# A minibinder against a DinB superfamily protein

A tryptophan on one of the target's helices offers a binder a broad aromatic face, with an arginine a turn away. The target is a DinB superfamily protein from Planctomycetota, possibly a single domain of it. All structures and binding outcomes here come from computation, not from measurement.

Target sequence: MAASAKRSLDFHTSDEVVAEIQRLRSGGYSRTKNWNLTQVCEHLTATMSGGMDGFGFRLPWILRATIIKWIFNRMLKTRKMSSGPTMDRLKPKSDGADDDDAIIDACIATIERAHAFQGPIEKYPFLNELKVEDWQQFMWMHAGHHLGFLIPKEANVESV

Starting binder: QEVSADVRRIMAYLLKEAKRILKELPGDASPDELSSLRAAYNYLQSVSSDSDDDDDDDDDFFFF

Computed backbone of the complex, before any changes:
Amino acid sequence: MAASAKRSLDFHTSDEVVAEIQRLRSGGYSRTKNWNLTQVCEHLTATMSGGMDGFGFRLPWILRATIIKWIFNRMLKTRKMSSGPTMDRLKPKSDGADDDDAIIDACIATIERAHAFQGPIEKYPFLNELKVEDWQQFMWMHAGHHLGFLIPKEANVESV
Amino acid sequence: QEVSADVRRIMAYLLKEAKRILKELPGDASPDELSSLRAAYNYLQSVSSDSDDDDDDDDDFFFF
Repeated sequence: MAASAKRSLDFHTSDEVVAEIQRLRSGGYSRTKNWNLTQVCEHLTATMSGGMDGFGFRLPWILRATIIKWIFNRMLKTRKMSSGPTMDRLKPKSDGADDDDAIIDACIATIERAHAFQGPIEKYPFLNELKVEDWQQFMWMHAGHHLGFLIPKEANVESV
Repeated sequence: QEVSADVRRIMAYLLKEAKRILKELPGDASPDELSSLRAAYNYLQSVSSDSDDDDDDDDDFFFF
């Protein structure tokens, strides 16, 4: 069996994210970290919904204006995600034993809603201003980060 | 309640990130950016309780 190292997934579109979720769901996968696909989907749903609907809190202005802005701008420029602990309120609720198609379907629907979202992103907790296009790129990059911990068990190996 | 704990964790992470960035002095940061990062560091240091939270948690993107 090949090494189970995290994959580097660089998604620029919602269609790429949805396709990878469907690939993992239909073909099966192994995980390099704790979360299964359902738990990843719960987390992605919570993050995207928070951006569109409001998180209900905000970090102090000086942090949003300085270090967080710097970090986010660098992530957009480099397309590389910083590691950090997940907020407890955004952690998945399921136990990760079995996948749940309803939760996965809800995540796909949320990805489609995020793709169609016109903004504005209001009172984002981490930034003073956030263009919806930049937020969407953050969401696709974020999806690639978490889905990258899931390794397809049987790639449909192309004979060609 | 849970938001307060999450905010504390985020601020502890940002303090550590500010220290790391200022120590590394990235070559593509402008003087204004470095000044802003130092202001963030000073603020975080002034309001943080010096939590001893070990942060070898490398599985997530910026608290997502």

The binder's two helices lie against a largely hydrophobic surface that includes that tryptophan, target W70. Its acidic tail ends in four phenylalanines and runs between the target's S83–M87 loop and the helix bearing H142, H145 and H146. Mutations always refer to the binder, and each variant is compared with the working design, the best so far.

## The tip of the tail

For the L44M/D58R/F64M variant, binding to the target probably deteriorates. In helix 2, M44 keeps leucine's contact with target L63, while R58 in the tail gains a backbone hydrogen bond to target S83. M64 touches target F138 but gives up phenylalanine's packing on T47, F126 and H142 and its backbone bonds to H43 and T86, a plausible cost.

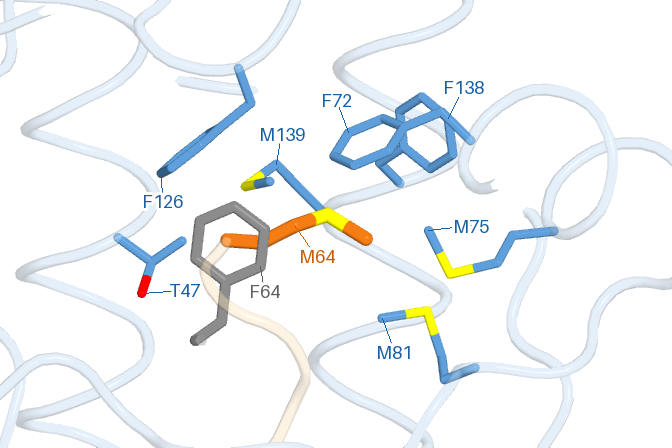
F64M, with the old side chain gray, the new one orange and target residues, including T47, F126 and F138, blue. The close-ups each come from a single predicted structure, whose polar contacts are dashed; the text goes by what most predictions agree on, which may be fewer bonds.

With E33L/F64Q, the binder is predicted to bind about as before. L33 in helix 2 rests on target W70, as the glutamate did. Q64 finds no steady partner, and the contacts do not explain why that loss is tolerated.

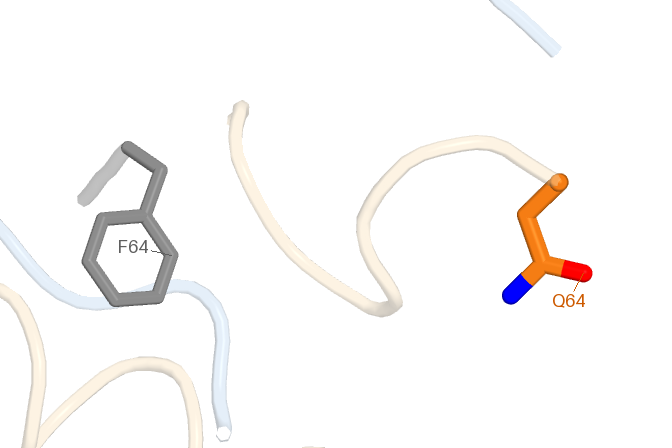
F64Q, with the old binder laid onto the new pose and no target residue close enough to draw.

What D58W/F63Y does to predicted binding is leave it roughly as is. W58 packs on target P85, whereas Y63 loses phenylalanine's contact with that proline and its backbone bond to target M87. Gain and loss may cancel.

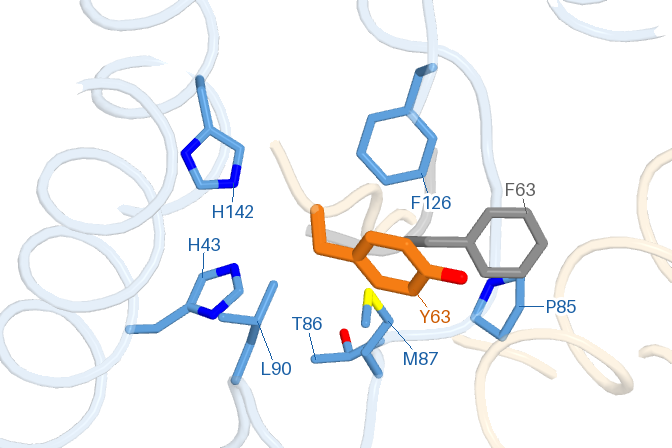
F63Y, with target P85, M87, F126 and H142.

For I10P/E33K/F64Y, binding probably deteriorates sharply. In helix 1, P10 keeps target M87 but loses L59 and F126, and proline, lacking an amide hydrogen, may disturb the helix. Binder K33 still lies on target W70. Y64 shifts toward target Y124, F138 and M139, losing the backbone bonds to H43 and T86. The starting sequence remains the working design.

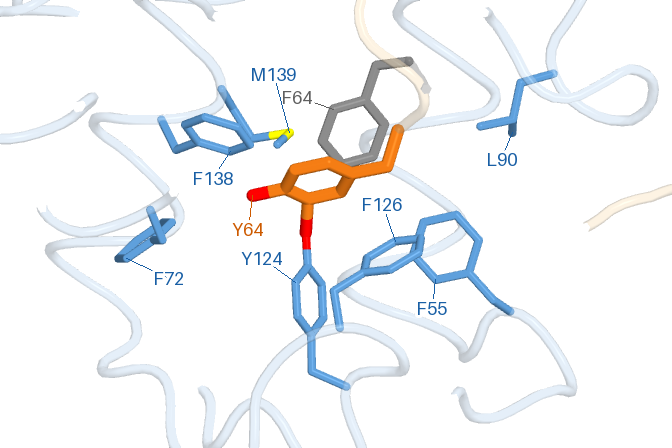
F64Y, with target Y124, F126, F138 and M139.

## The helices and the acidic stretch

With L14Q/D59N, the binder is expected to bind far less readily. The complex cannot be placed with confidence, so new contacts are unknown. Previously, binder L14 in helix 1 packed on target I67 and I68, and the D59 backbone bonded to target H145. A polar amide facing those isoleucines is a reasonable suspect, though neither mutation is tested alone.

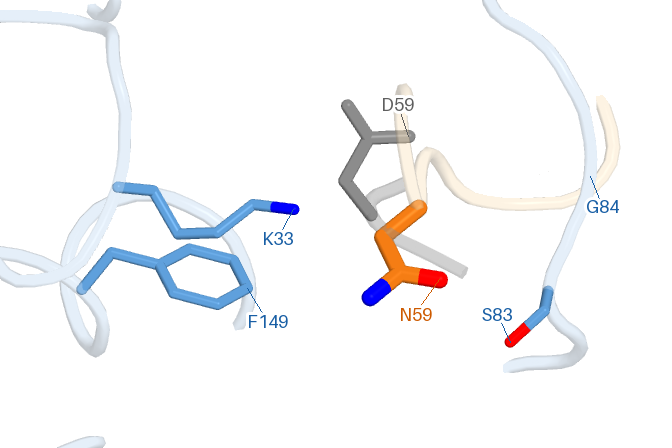
D59N, with target K33, S83, G84 and F149.

A40T weakens predicted binding. This helix 2 position still packs on target I67 and even gains a hydrogen bond to T66, but elsewhere binder I10, D60 and F61 lose packing contacts. The branched threonine may fit poorly where alanine sat, shifting the binder.

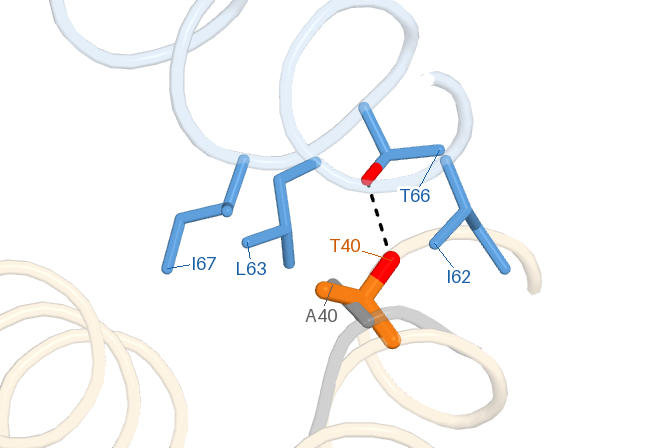
A40T, with target I62, L63, T66 and I67.

For A29L/D56P/D59Y, binding probably improves. Binder positions 29 and 56 had no steady contacts; now L29, between the helices, packs on target W70, and P56 on target G84 and P85. Y59 keeps the backbone bond to target H145 and adds a ring that packs on K33, W35, H146 and F149. Covering more surface likely helps, though the credit is shared. This becomes the working design.

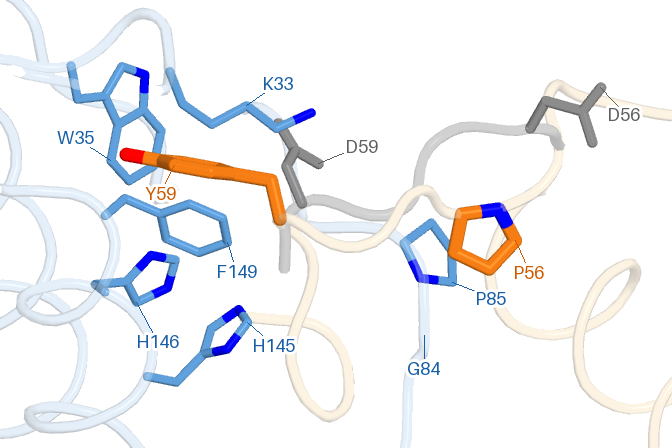
D59Y and D56P, with target K33, W35, G84, P85, H146 and F149.

## The tryptophan helix and the target's loop

With E33L/S36H/F61Y, the modelled binder binds less readily. In helix 2, L33 loses glutamate's hydrogen bond and packing with target W70, and H36 only grazes target T66, where serine packed. Y61 bonds to the backbone of target M81 but leaves M75, F138, M141 and H142, perhaps because its hydroxyl draws the ring out of that pocket.

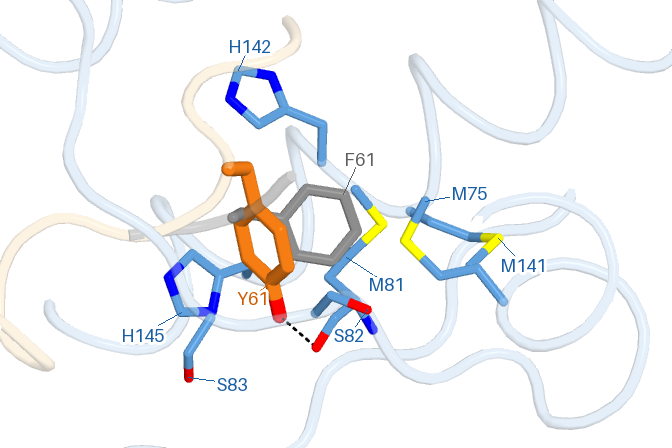
F61Y, with target M75, M81, H142 and H145.

R9S/D60G leaves predicted binding about where it was. S9 in helix 1 gives up arginine's salt bridge to target D88. G60 loses aspartate's packing but makes backbone bonds to target G84, T86 and H145, suggesting that the main chain does much of the work here.

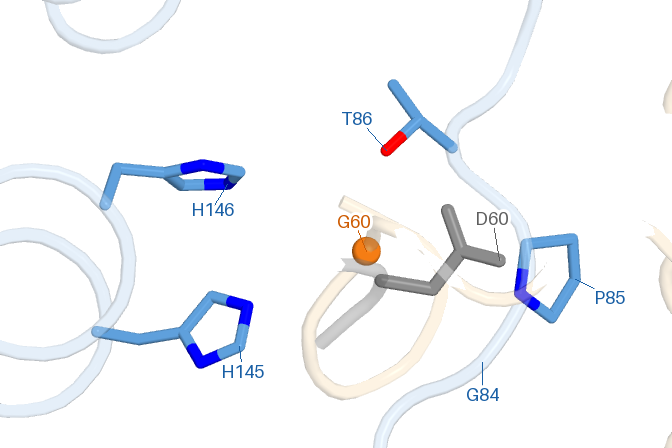
D60G, with target G84, P85, T86 and H145.

For D28E/S36G, binding probably improves. At the end of helix 1, E28 preserves the salt bridge to target R74, while G36 largely withdraws from target T66. Farther away, binder Y59 gains hydrogen bonds to the backbone of target N34 and W35. Glutamate's longer reach may let the binder settle better, but the local contacts give no clear explanation. Both mutations join the working design.

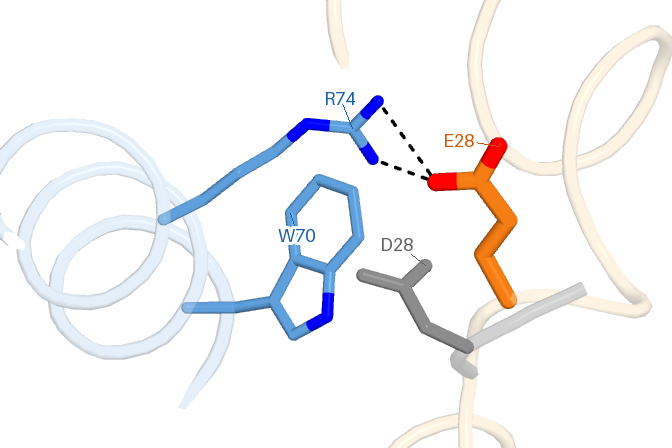
D28E, with target W70 and R74.

## Helix 1 and the C-terminus

With D6T/Y13R/F64L, the binder is predicted to bind less readily. In helix 1, T6 loses aspartate's hydrogen bonds to the backbone of target D88 and R89. R13 keeps only target P85 from the S83–P85 stretch that tyrosine covered. L64 packs on just H142 of the target, without the backbone bonds to H43 and T86.

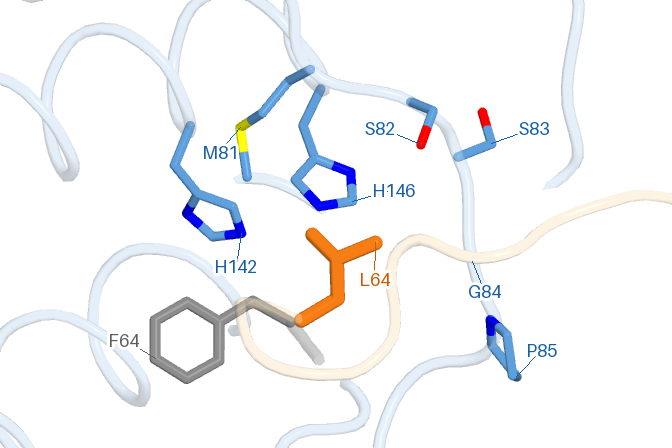
F64L, with target G84, P85, H142 and H146.

What F64L alone does to predicted binding is strengthen it. This time leucine keeps the backbone bonds to target H43 and T86 and packs on T47, F138 and H142. It touches less than phenylalanine did, so the gain may reflect an easier fit. The previous loss therefore seems tied to D6T, Y13R or their combination with leucine. F64L enters the working design.

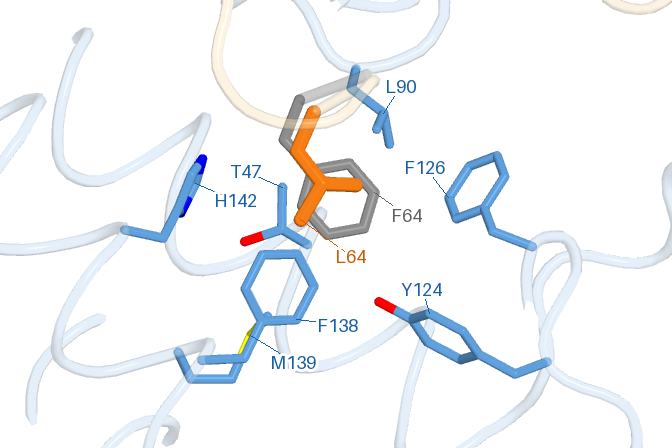
F64L, with target T47, F126, F138 and H142.

For M11F/L29H, binding probably deteriorates. F11 in helix 1 keeps target L63 and adds P60, while H29 still packs on target W70 and adds a hydrogen bond to it. These contacts do not account for the decline; crowding by the new ring or the cost of burying a polar histidine could contribute.

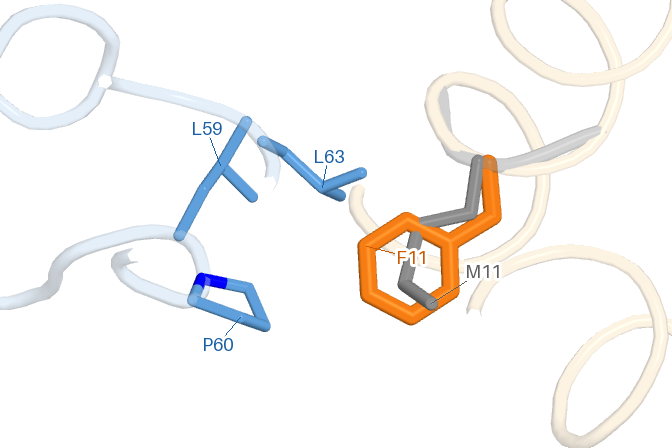
M11F, with target L59, P60 and L63.

## Along the tail

With Y13R/L14I/Y59I, the binder is expected to bind far less readily. Binder I14 retains target I67 and I68, but R13 loses steady contact with the S83–P85 stretch. I59 moves onto that stretch, abandoning tyrosine's site around target W35, H146 and F149. Losing both aromatic rings is the likeliest cause.

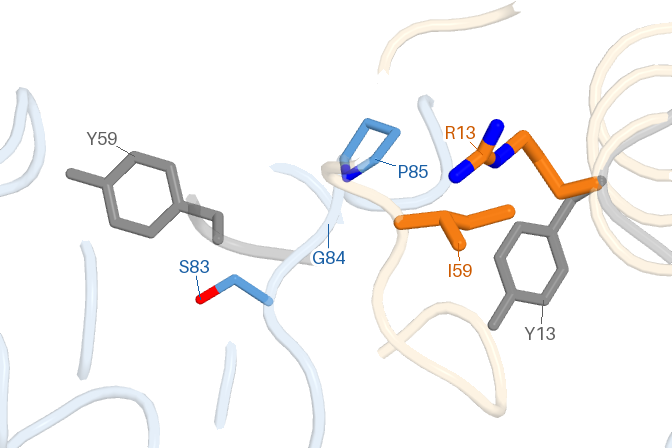
Y59I and Y13R, with the old binder laid onto the new pose and target S83, G84 and P85.

D6Q/F63I greatly weakens predicted binding. Like threonine, Q6 lacks the bonds to the backbone of target D88 and R89, so aspartate may be worth keeping despite the like charge on D88. I63 retains only target F126, losing packing on I68, G84 and P85 and backbone bonds to G84 and M87.

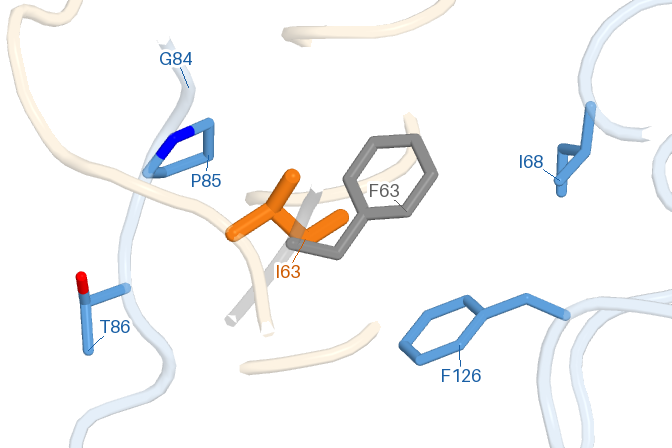
F63I, with target I68, G84, P85 and F126.

For F61N, binding probably deteriorates. Phenylalanine packed among target M75, M81, F138, M141, H142 and H145, whereas asparagine merely brushes its neighbors. This single mutation suggests that the pocket needs a large nonpolar group, consistent with the earlier tyrosine variant.

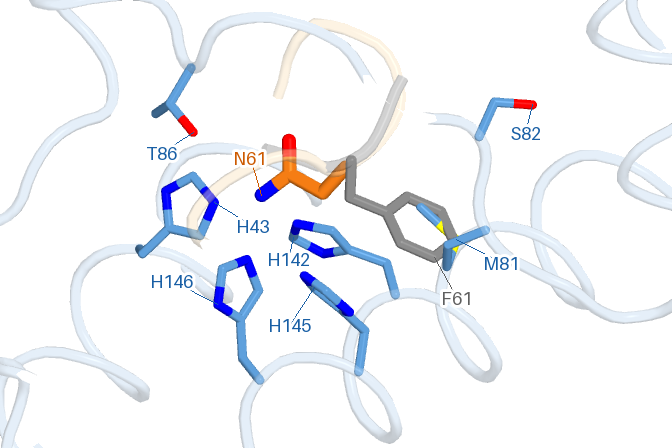
F61N, with target M81, H142, H145 and H146.

With L29F/D60E, the modelled binder binds far less readily. F29 stays on target W70. E60 gains a salt bridge to target K33 but loses aspartate's hydrogen bonds to T86, and binder D58 and Y59 lose contacts too. Since glycine was tolerated at 60, the longer side chain may be pulling the tail out of place, although F29 could also contribute.

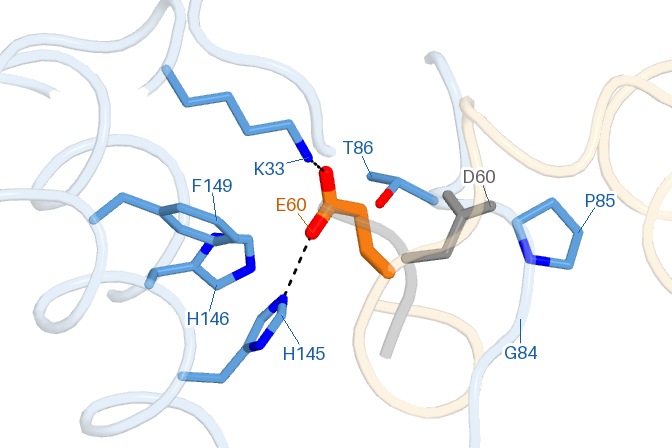
D60E, with target K33, G84, P85 and T86.

## What this target wants

The best design overall carries D28E/A29L/S36G/D56P/D59Y/F64L. Its interface is modelled with confidence, and it is predicted to bind far better than the start.

Final binder: QEVSADVRRIMAYLLKEAKRILKELPGELSPDELSGLRAAYNYLQSVSSDSDDDDPDDYDFFFL

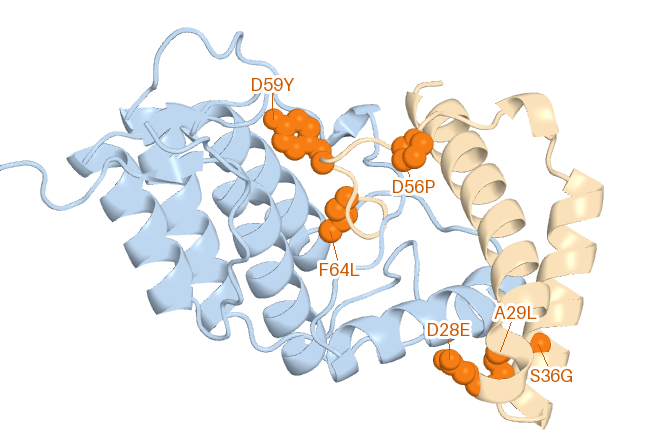
The final complex, with the target pale blue, the binder pale orange and side chains that differ from the start as orange spheres.

In the binder's tail, the predictions favor tyrosine at 59 against target W35 and F149, a small residue at 60 that bonds to T86, and phenylalanines at 61 and 63, though a variant with tyrosine at 63 holds level. F62, never varied, packs on target I68, I71 and F72. Position 64 does best with leucine, its backbone bonded to target H43 and T86.

In and between the helices, they favor aspartate at 6 and tyrosine at 13 against the target's loop, a hydrophobic residue at 14, an acid at 28 facing target R74, leucine at 29 on target W70, and small residues at 36 and 40. Only positions 40, 61 and 64 are varied alone, so the other preferences are less certain.

The predictions argue against proline within helix 1, polar replacements at 14 or 61, glutamate at 60, and trading the rings at 13, 59 or 63 for nonaromatic side chains. They also caution against accepting a new hydrogen bond or salt bridge at the expense of existing packing and backbone bonds.